The target is an ATP-binding protein from Pseudomonadota, possibly a single domain of it.

Target sequence: MNTRSRLLAALALLTLSAAGPGAHAADAPAMARDGVLVTPAGMTLYTFDKDPADATRSMCNGPCANNWPPLAADKSAAPTGDWKPIARDDGGMQWSYKGKPLYTWSKDQKPGDRSGDGMNGVWHTAAP

Starting minibinder sequence: MSVEELVNRAYDLVKRLDGKDFTRLYNELSVLFFKYLNGELDDDGRDALERIIRRAEALLRRQ

Predicted complex (target, then binder):
């Protein structure tokens, strides 16, 4: 008559802490290194002061973008956490982080270079 | 003024502009700056920097 009580003990097995796919869920388009956002290849990312807060468009297009290549997003990219794709004037897509469009610097040569920081008084390394 | 001083002056002025005035002059300046960094800025480019400075000064006075 009391064989049903063993099923309640089986519910204690909710401690089946199987490693979920959450440990490998979504890769962010960038990562933090030493307090600065970098691409997966380790190249420093920057923000541009003329981009407005919570930007839906970039103010750095054409020749500006040749100097400061946008952090490209796939056309199918969807918002995830603090990351939002924005449309560019040229039809491509760019990642923004916490409302700030992100860029690399064309004169940075290797991972860890930060030669764009403070450039022209309007470019800054991106903070996580 | 040296080319470096002209570049610095141009960026200091142009960053204070807004809207289409900023976008147009910043794009012109971006072309010249990349040439400067590559050692390719000639006398015509230097003259273009001076024109950008004069234009930016005029636009800022009208604000």
């Amino acid at each position: 008559m009391n064989t049903r009580s063993r099923l309640l003990a089986a519910l204690a097995l909710l401690t089946l802490s199987a490693a979920g796919p959450g440990a490998h869920a979504a890769d962010a388009p960038a990562m933090a290194r030493d307090g600065v956002l970098v691409t997966p290849a380790g190249m420093t990312l920057y923000t541009f002061d003329k981009d407005p807060a919570d930007a839906t468009r970039s103010m750095c297009n054409g020749p500006c973008a040749n100097n400061w290549p946008p952090l490209a997003a796939d056309k199918s990219a969807a918002p995830t956490g603090d990351w939002k794709p924005i449309a560019r004037d040229d039809g491509g897509m760019q990642w923004s982080y916490k409302g700030k469009p992100l860029y690399t610097w064309s004169k940075d040569q290797k991972p860890g270079d930060r030669s764009g920081d403070g450039m022209n008084g309007v470019w800054h390394t991106a903070a996580p | 003024m040296s080319v470096e001083e002209l570049v610095n002056r141009a960026y200091d002025l142009v960053k204070r502009l807004d809207g289409k005035d900023f976008t147009r002059l910043y794009n012109e300046l971006s072309v010249l700056f990349f040439k400067y960094l590559n050692g390719e800025l000639d006398d015509d480019g230097r003259d273009a920097l001076e024109r950008i400075i004069r234009r930016a000064e005029a636009l800022l006075r009208r604000q």

All structures and effects on binding described here are computed, not measured.

The first candidate changes the binder's F to M at position 34 and R to V at position 46. F34, in helix 2, rests against target N67, while R46, in helix 3, has no lasting target contact. Predicted affinity is much higher, and this becomes the baseline, the design that subsequent mutations build on. M34 keeps target N67 and also reaches W105 and K107. Flexible methionine plausibly fits here better than a rigid ring, though V46 may contribute.

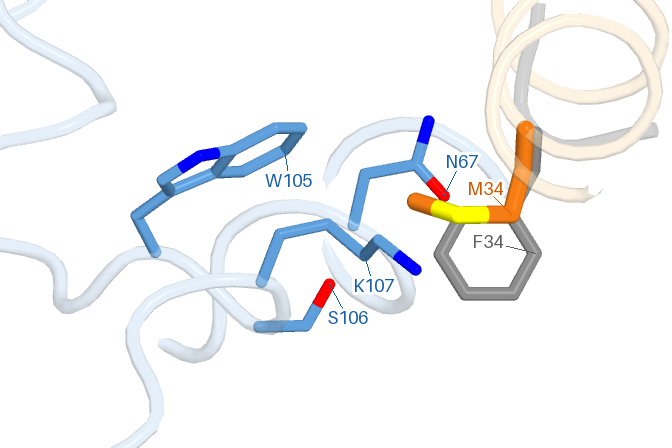
F to M at position 34 beside target N67, W105, S106 and K107, with the old side chain gray, the new one orange and target residues blue. Here and below, any dashes link polar atoms that lie close in one sampled model; only those that persist from model to model count as bonds in the text.

Next come F to Y at position 22 and Y to R at position 26, both in helix 2. F22 touches target F48, K50 and M59; Y26 lies against target F48 and C64 and hydrogen-bonds to W123. The pair gives much lower predicted affinity, so the baseline stands. No reliable bound structure emerges, but a hydroxyl and a charge may suit this largely nonpolar patch poorly.

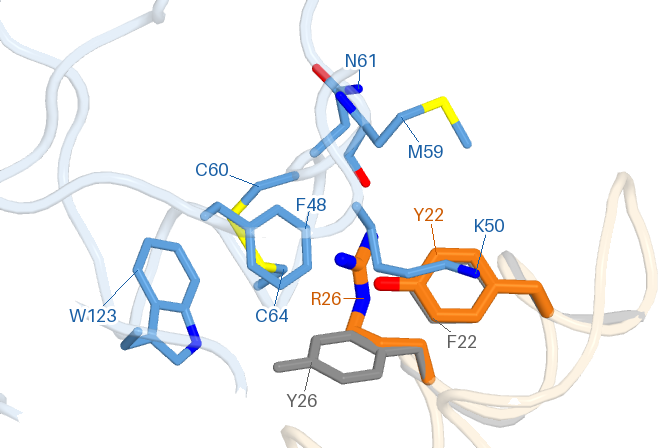
Binder Y22 and R26, overlaid on the baseline pose near target F48, K50, M59, C64 and W123.

Y to R at position 11 is paired with L to S at position 17. Y11, in helix 1, contacts target N120, and loop residue L17 makes a backbone hydrogen bond to target K50. Predicted affinity is far lower, and neither mutation is kept. The binder's placement is uncertain. Serine can still make backbone bonds, so the loss may reflect the missing ring or a less well supported loop.

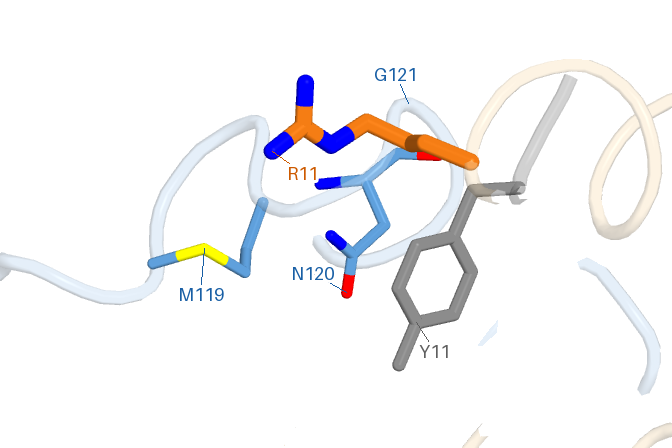
Y to R at position 11, overlaid on the baseline pose near target M119, N120 and G121.

Another candidate carries N to W at position 27 and E to R at position 50. N27, in helix 2, touches target P63, whereas E50, in helix 3, has no steady target partner. Predicted affinity is higher, and both mutations join the baseline. W27 covers target G62 and P63, and binder S30 gains target C64, although Y26 loses its hydrogen bond to target W123. A broad ring probably suits this glycine-proline surface, but its effect is not separated from that of R50.

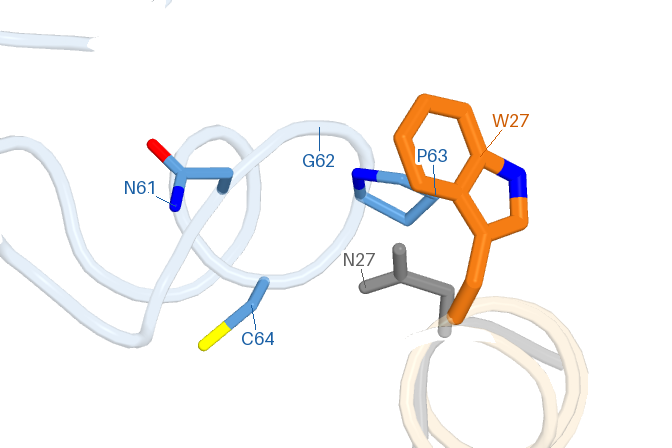
N to W at position 27 beside target N61, G62, P63 and C64.

In helix 2, F to Q at position 22 accompanies Y to E at position 26. Both original rings touch target F48, with F22 also meeting target K50 and M59, and Y26 target C64. The candidate has far lower predicted affinity and is set aside. Its binding geometry is unresolved; polar replacements likely make poor partners for the target's phenylalanine and sulfur-containing side chains.

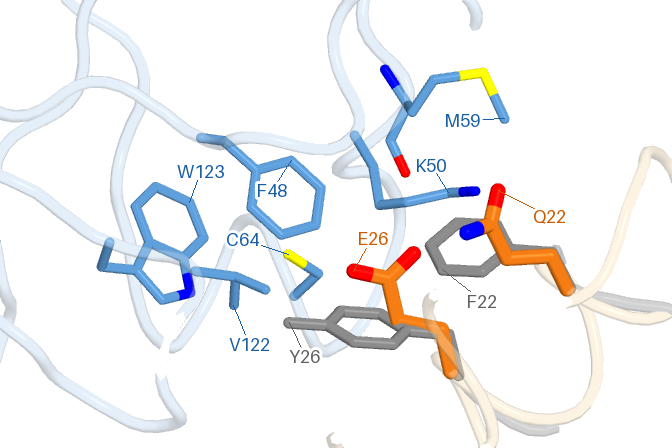
Binder Q22 and E26, overlaid on the baseline pose near target F48, K50, M59 and C64.

The next mutations are D to Q at position 18 and W to Y at position 27. Loop residue D18 forms a salt bridge with target K50, and W27 lies over target G62 and P63. Predicted affinity comes out much lower, leaving the baseline unchanged. There is no dependable pose to inspect. Glutamine lacks the charge for a salt bridge and tyrosine offers less surface, so either could be responsible.

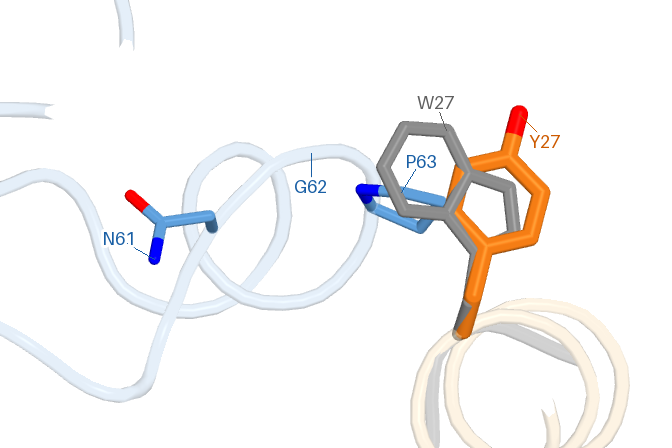
W to Y at position 27 beside target N61, G62 and P63.

Y to T at position 11 is then combined with F to Q at position 22. The tyrosine meets target N120, and the phenylalanine target F48, K50 and M59. With predicted affinity far lower, both mutations are dropped. The binder cannot be placed with confidence, perhaps because two aromatic packing surfaces disappear at once.

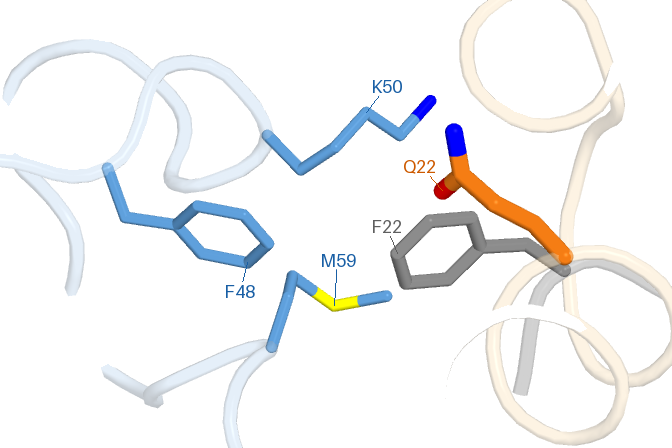
F to Q at position 22, overlaid on the baseline pose near target F48, K50 and M59.

The following candidate makes Y to W at position 26 and R to E at position 55. Y26 sits against target F48 and C64, while R55, in helix 3, makes no persistent target contact. Predicted affinity is much higher, and both are carried forward. W26 retains target F48 and C64 and extends to V122. The larger ring probably fills this hydrophobic patch more completely, although an effect of E55 cannot be excluded.

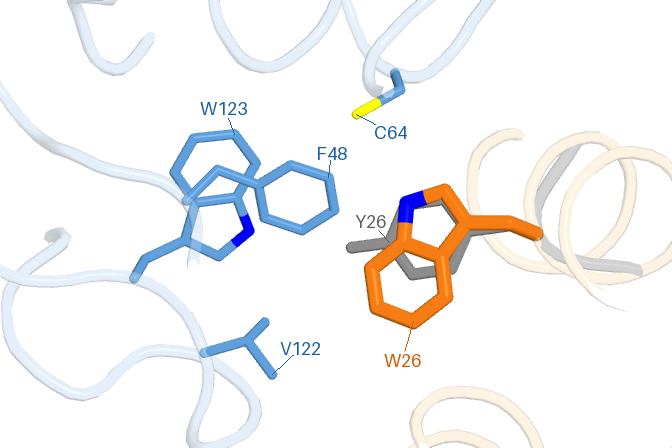
Y to W at position 26 beside target F48, C64, V122 and W123.

T to V at position 23 comes with W to Y at position 26. T23, in helix 2, only grazes target M59, and W26 spans target F48, C64 and V122. Here predicted affinity is lower, so the baseline holds. V23 is just as peripheral. Y26 recovers its hydrogen bond to target W123, and binder F22 regains a contact with target F48 that the baseline lacks, but position 26 no longer reaches target V122. This suggests that tryptophan's wider coverage outweighs the hydrogen bond.

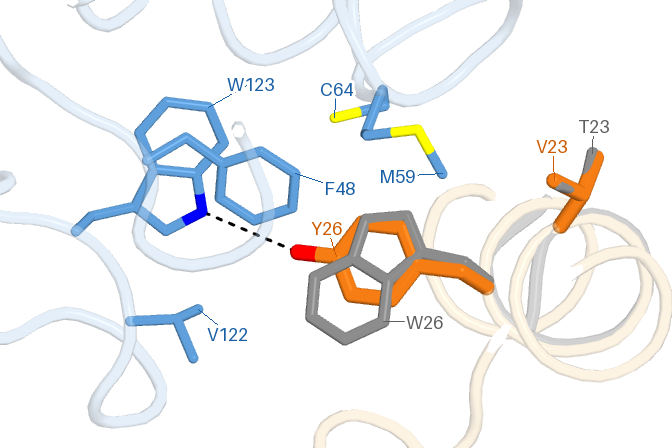
T to V at position 23 and W to Y at position 26, with target F48, M59, C64, V122 and W123.

Now the binder takes K to R at position 15 and F to R at position 33. K15, in helix 1, touches target V122 and makes a backbone hydrogen bond to target K50; F33, in helix 2, leans on target M119 and N120. The result is much lower predicted affinity, and neither is retained. No trustworthy pose is available, but arginine's charged tip may fit poorly beside valine or methionine.

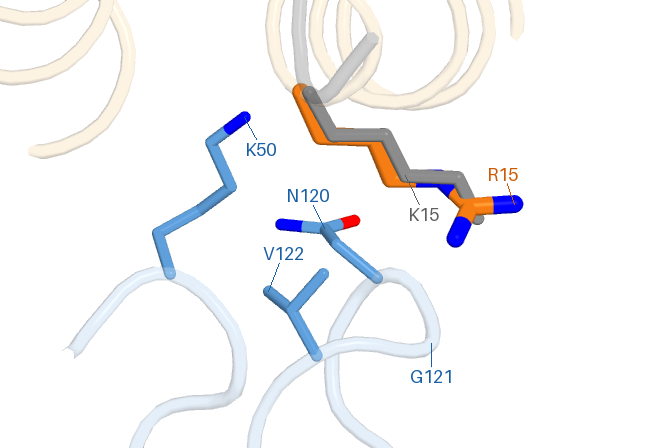
K to R at position 15 beside target K50, N120, G121 and V122.

F to I at position 22 is tried with M to V at position 34. F22 now contacts target K50 and M59, and M34 reaches target N67, W105 and K107. Predicted affinity is far lower, and the baseline stays. The bound arrangement is uncertain. Both replacements are hydrophobic, but they are shorter and branch close to the backbone, which may cost reach and helix stability.

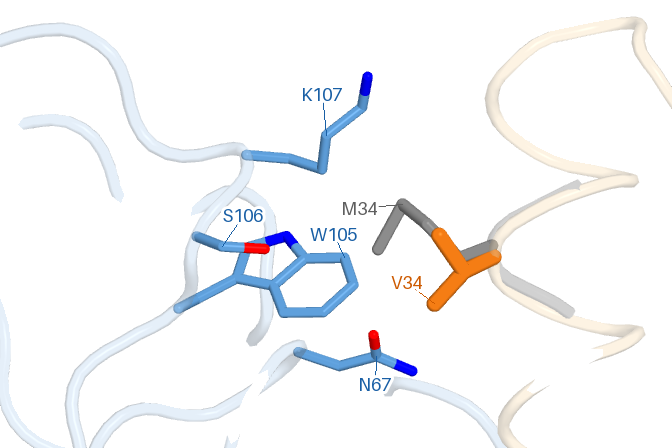
M to V at position 34, overlaid on the baseline pose near target N67, W105, S106 and K107.

Helix 1 receives Y to N at position 11 and K to S at position 15. Y11 rests on target N120, while K15 engages target V122 and, through a backbone bond, K50. This gives much lower predicted affinity and is not kept. N11 still touches target N120 and adds a hydrogen bond to it, and binder F22 picks up target F48. S15 preserves the backbone bond but loses target V122. The new contacts apparently cannot replace the packing of larger side chains.

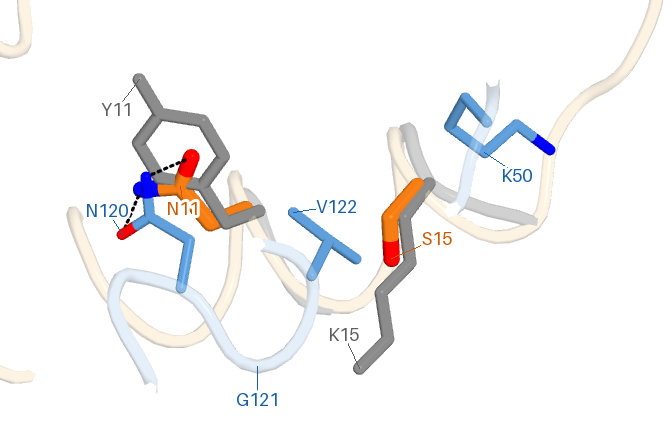
Y to N at position 11 and K to S at position 15, with target K50, N120, G121 and V122.

Two neighbors change together, W to Y at position 26 and W to I at position 27. The first tryptophan covers target F48, C64 and V122, the second target G62 and P63. Predicted affinity is much lower, so both tryptophans stay. Y26 trades target V122 for the bond to target W123, and I27 touches only target P63. The loss exceeds that seen when Y26 accompanies V23, suggesting that the ring at position 27 matters too.

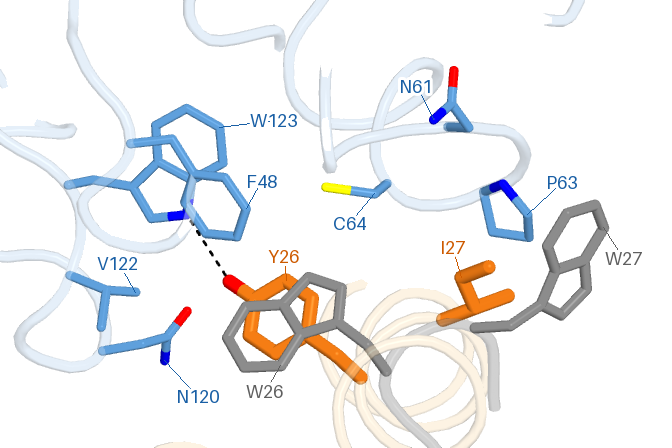
Binder Y26 and I27 in place of tryptophans, with target F48, P63, C64, V122 and W123.

A further candidate has Y to F at position 11 and F to S at position 22. Y11 adjoins target N120, and F22 target K50 and M59. Its predicted affinity is far lower, and it is discarded. The complex is too uncertain to read contacts from. Losing the whole ring at position 22 seems more disruptive than losing a hydroxyl at position 11, but neither is tested alone.

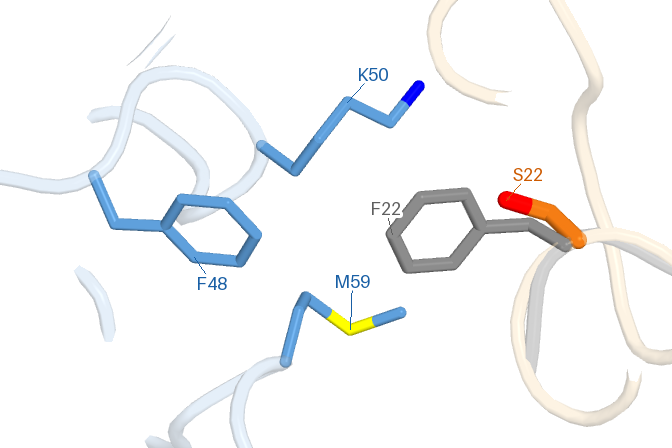
F to S at position 22, overlaid on the baseline pose near target F48, K50 and M59.

At the end of helix 2, L to A at position 37 joins N to D at position 38. L37 lies against target W105 and K107, and N38 hydrogen-bonds to that same lysine. Predicted affinity is lower, and the baseline is retained. A37 makes no lasting target contact, while D38 forms a salt bridge with target K107 and binder F33 gains target W105. These gains seem insufficient to offset the missing leucine.

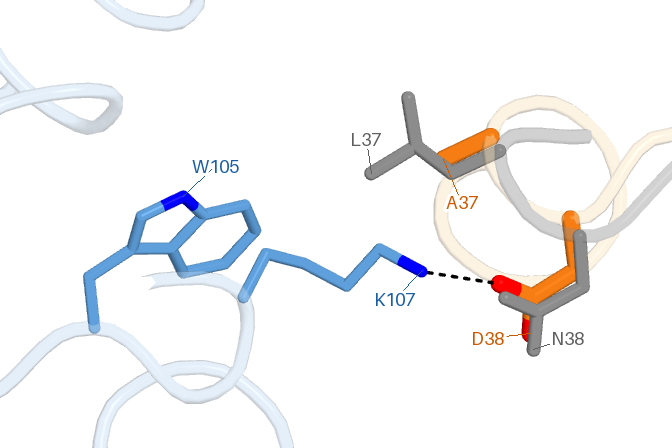
L to A at position 37 and N to D at position 38, with target W105 and K107.

K to Y at position 15 is coupled with S to I at position 30. K15 contacts target K50 and V122; S30, in helix 2, nestles against target P63 and C64, with a backbone hydrogen bond to N67. Predicted affinity is much lower, and neither mutation is adopted. No convincing pose results. Isoleucine may crowd a space suited to serine, or tyrosine may fit less readily than flexible lysine.

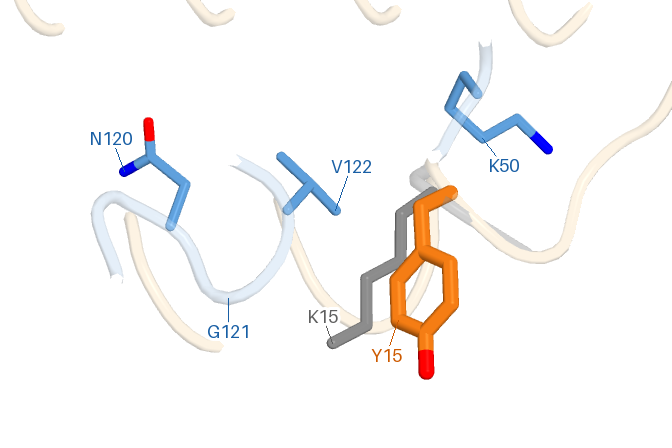
K to Y at position 15, overlaid on the baseline pose near target K50, N120, G121 and V122.

The best design is therefore the standing baseline, carrying W26, W27, M34, V46, R50 and E55. Its predicted affinity is much higher than that of the start, and its interface is modelled with confidence.

Final sequence: MSVEELVNRAYDLVKRLDGKDFTRLWWELSVLFMKYLNGELDDDGVDALRRIIREAEALLRRQ

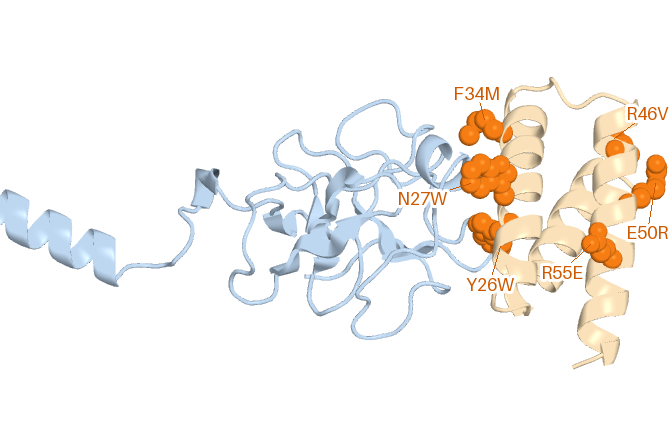
The whole final complex, with the target pale blue, the binder pale orange and side chains that differ from the start as orange spheres.

The predictions favor a binder whose helix 2 presents broad, mostly nonpolar side chains: F22 against target K50 and M59, W26 across target F48, C64 and V122, and W27 over target G62 and P63. Farther along, they favor small S30 beside target P63, aromatic F33 on target M119, and the reach of M34 and L37 toward target W105 and K107. Outside that helix, Y11 and K15 supply packing against target N120 and V122, while acidic D18 pairs with target K50.

Because mutations come in pairs, these individual preferences remain inferences. Overall, the predictions argue against replacing interface rings with polar or charged groups, shortening the side chains that reach the target, or giving up packing to gain a hydrogen bond or salt bridge.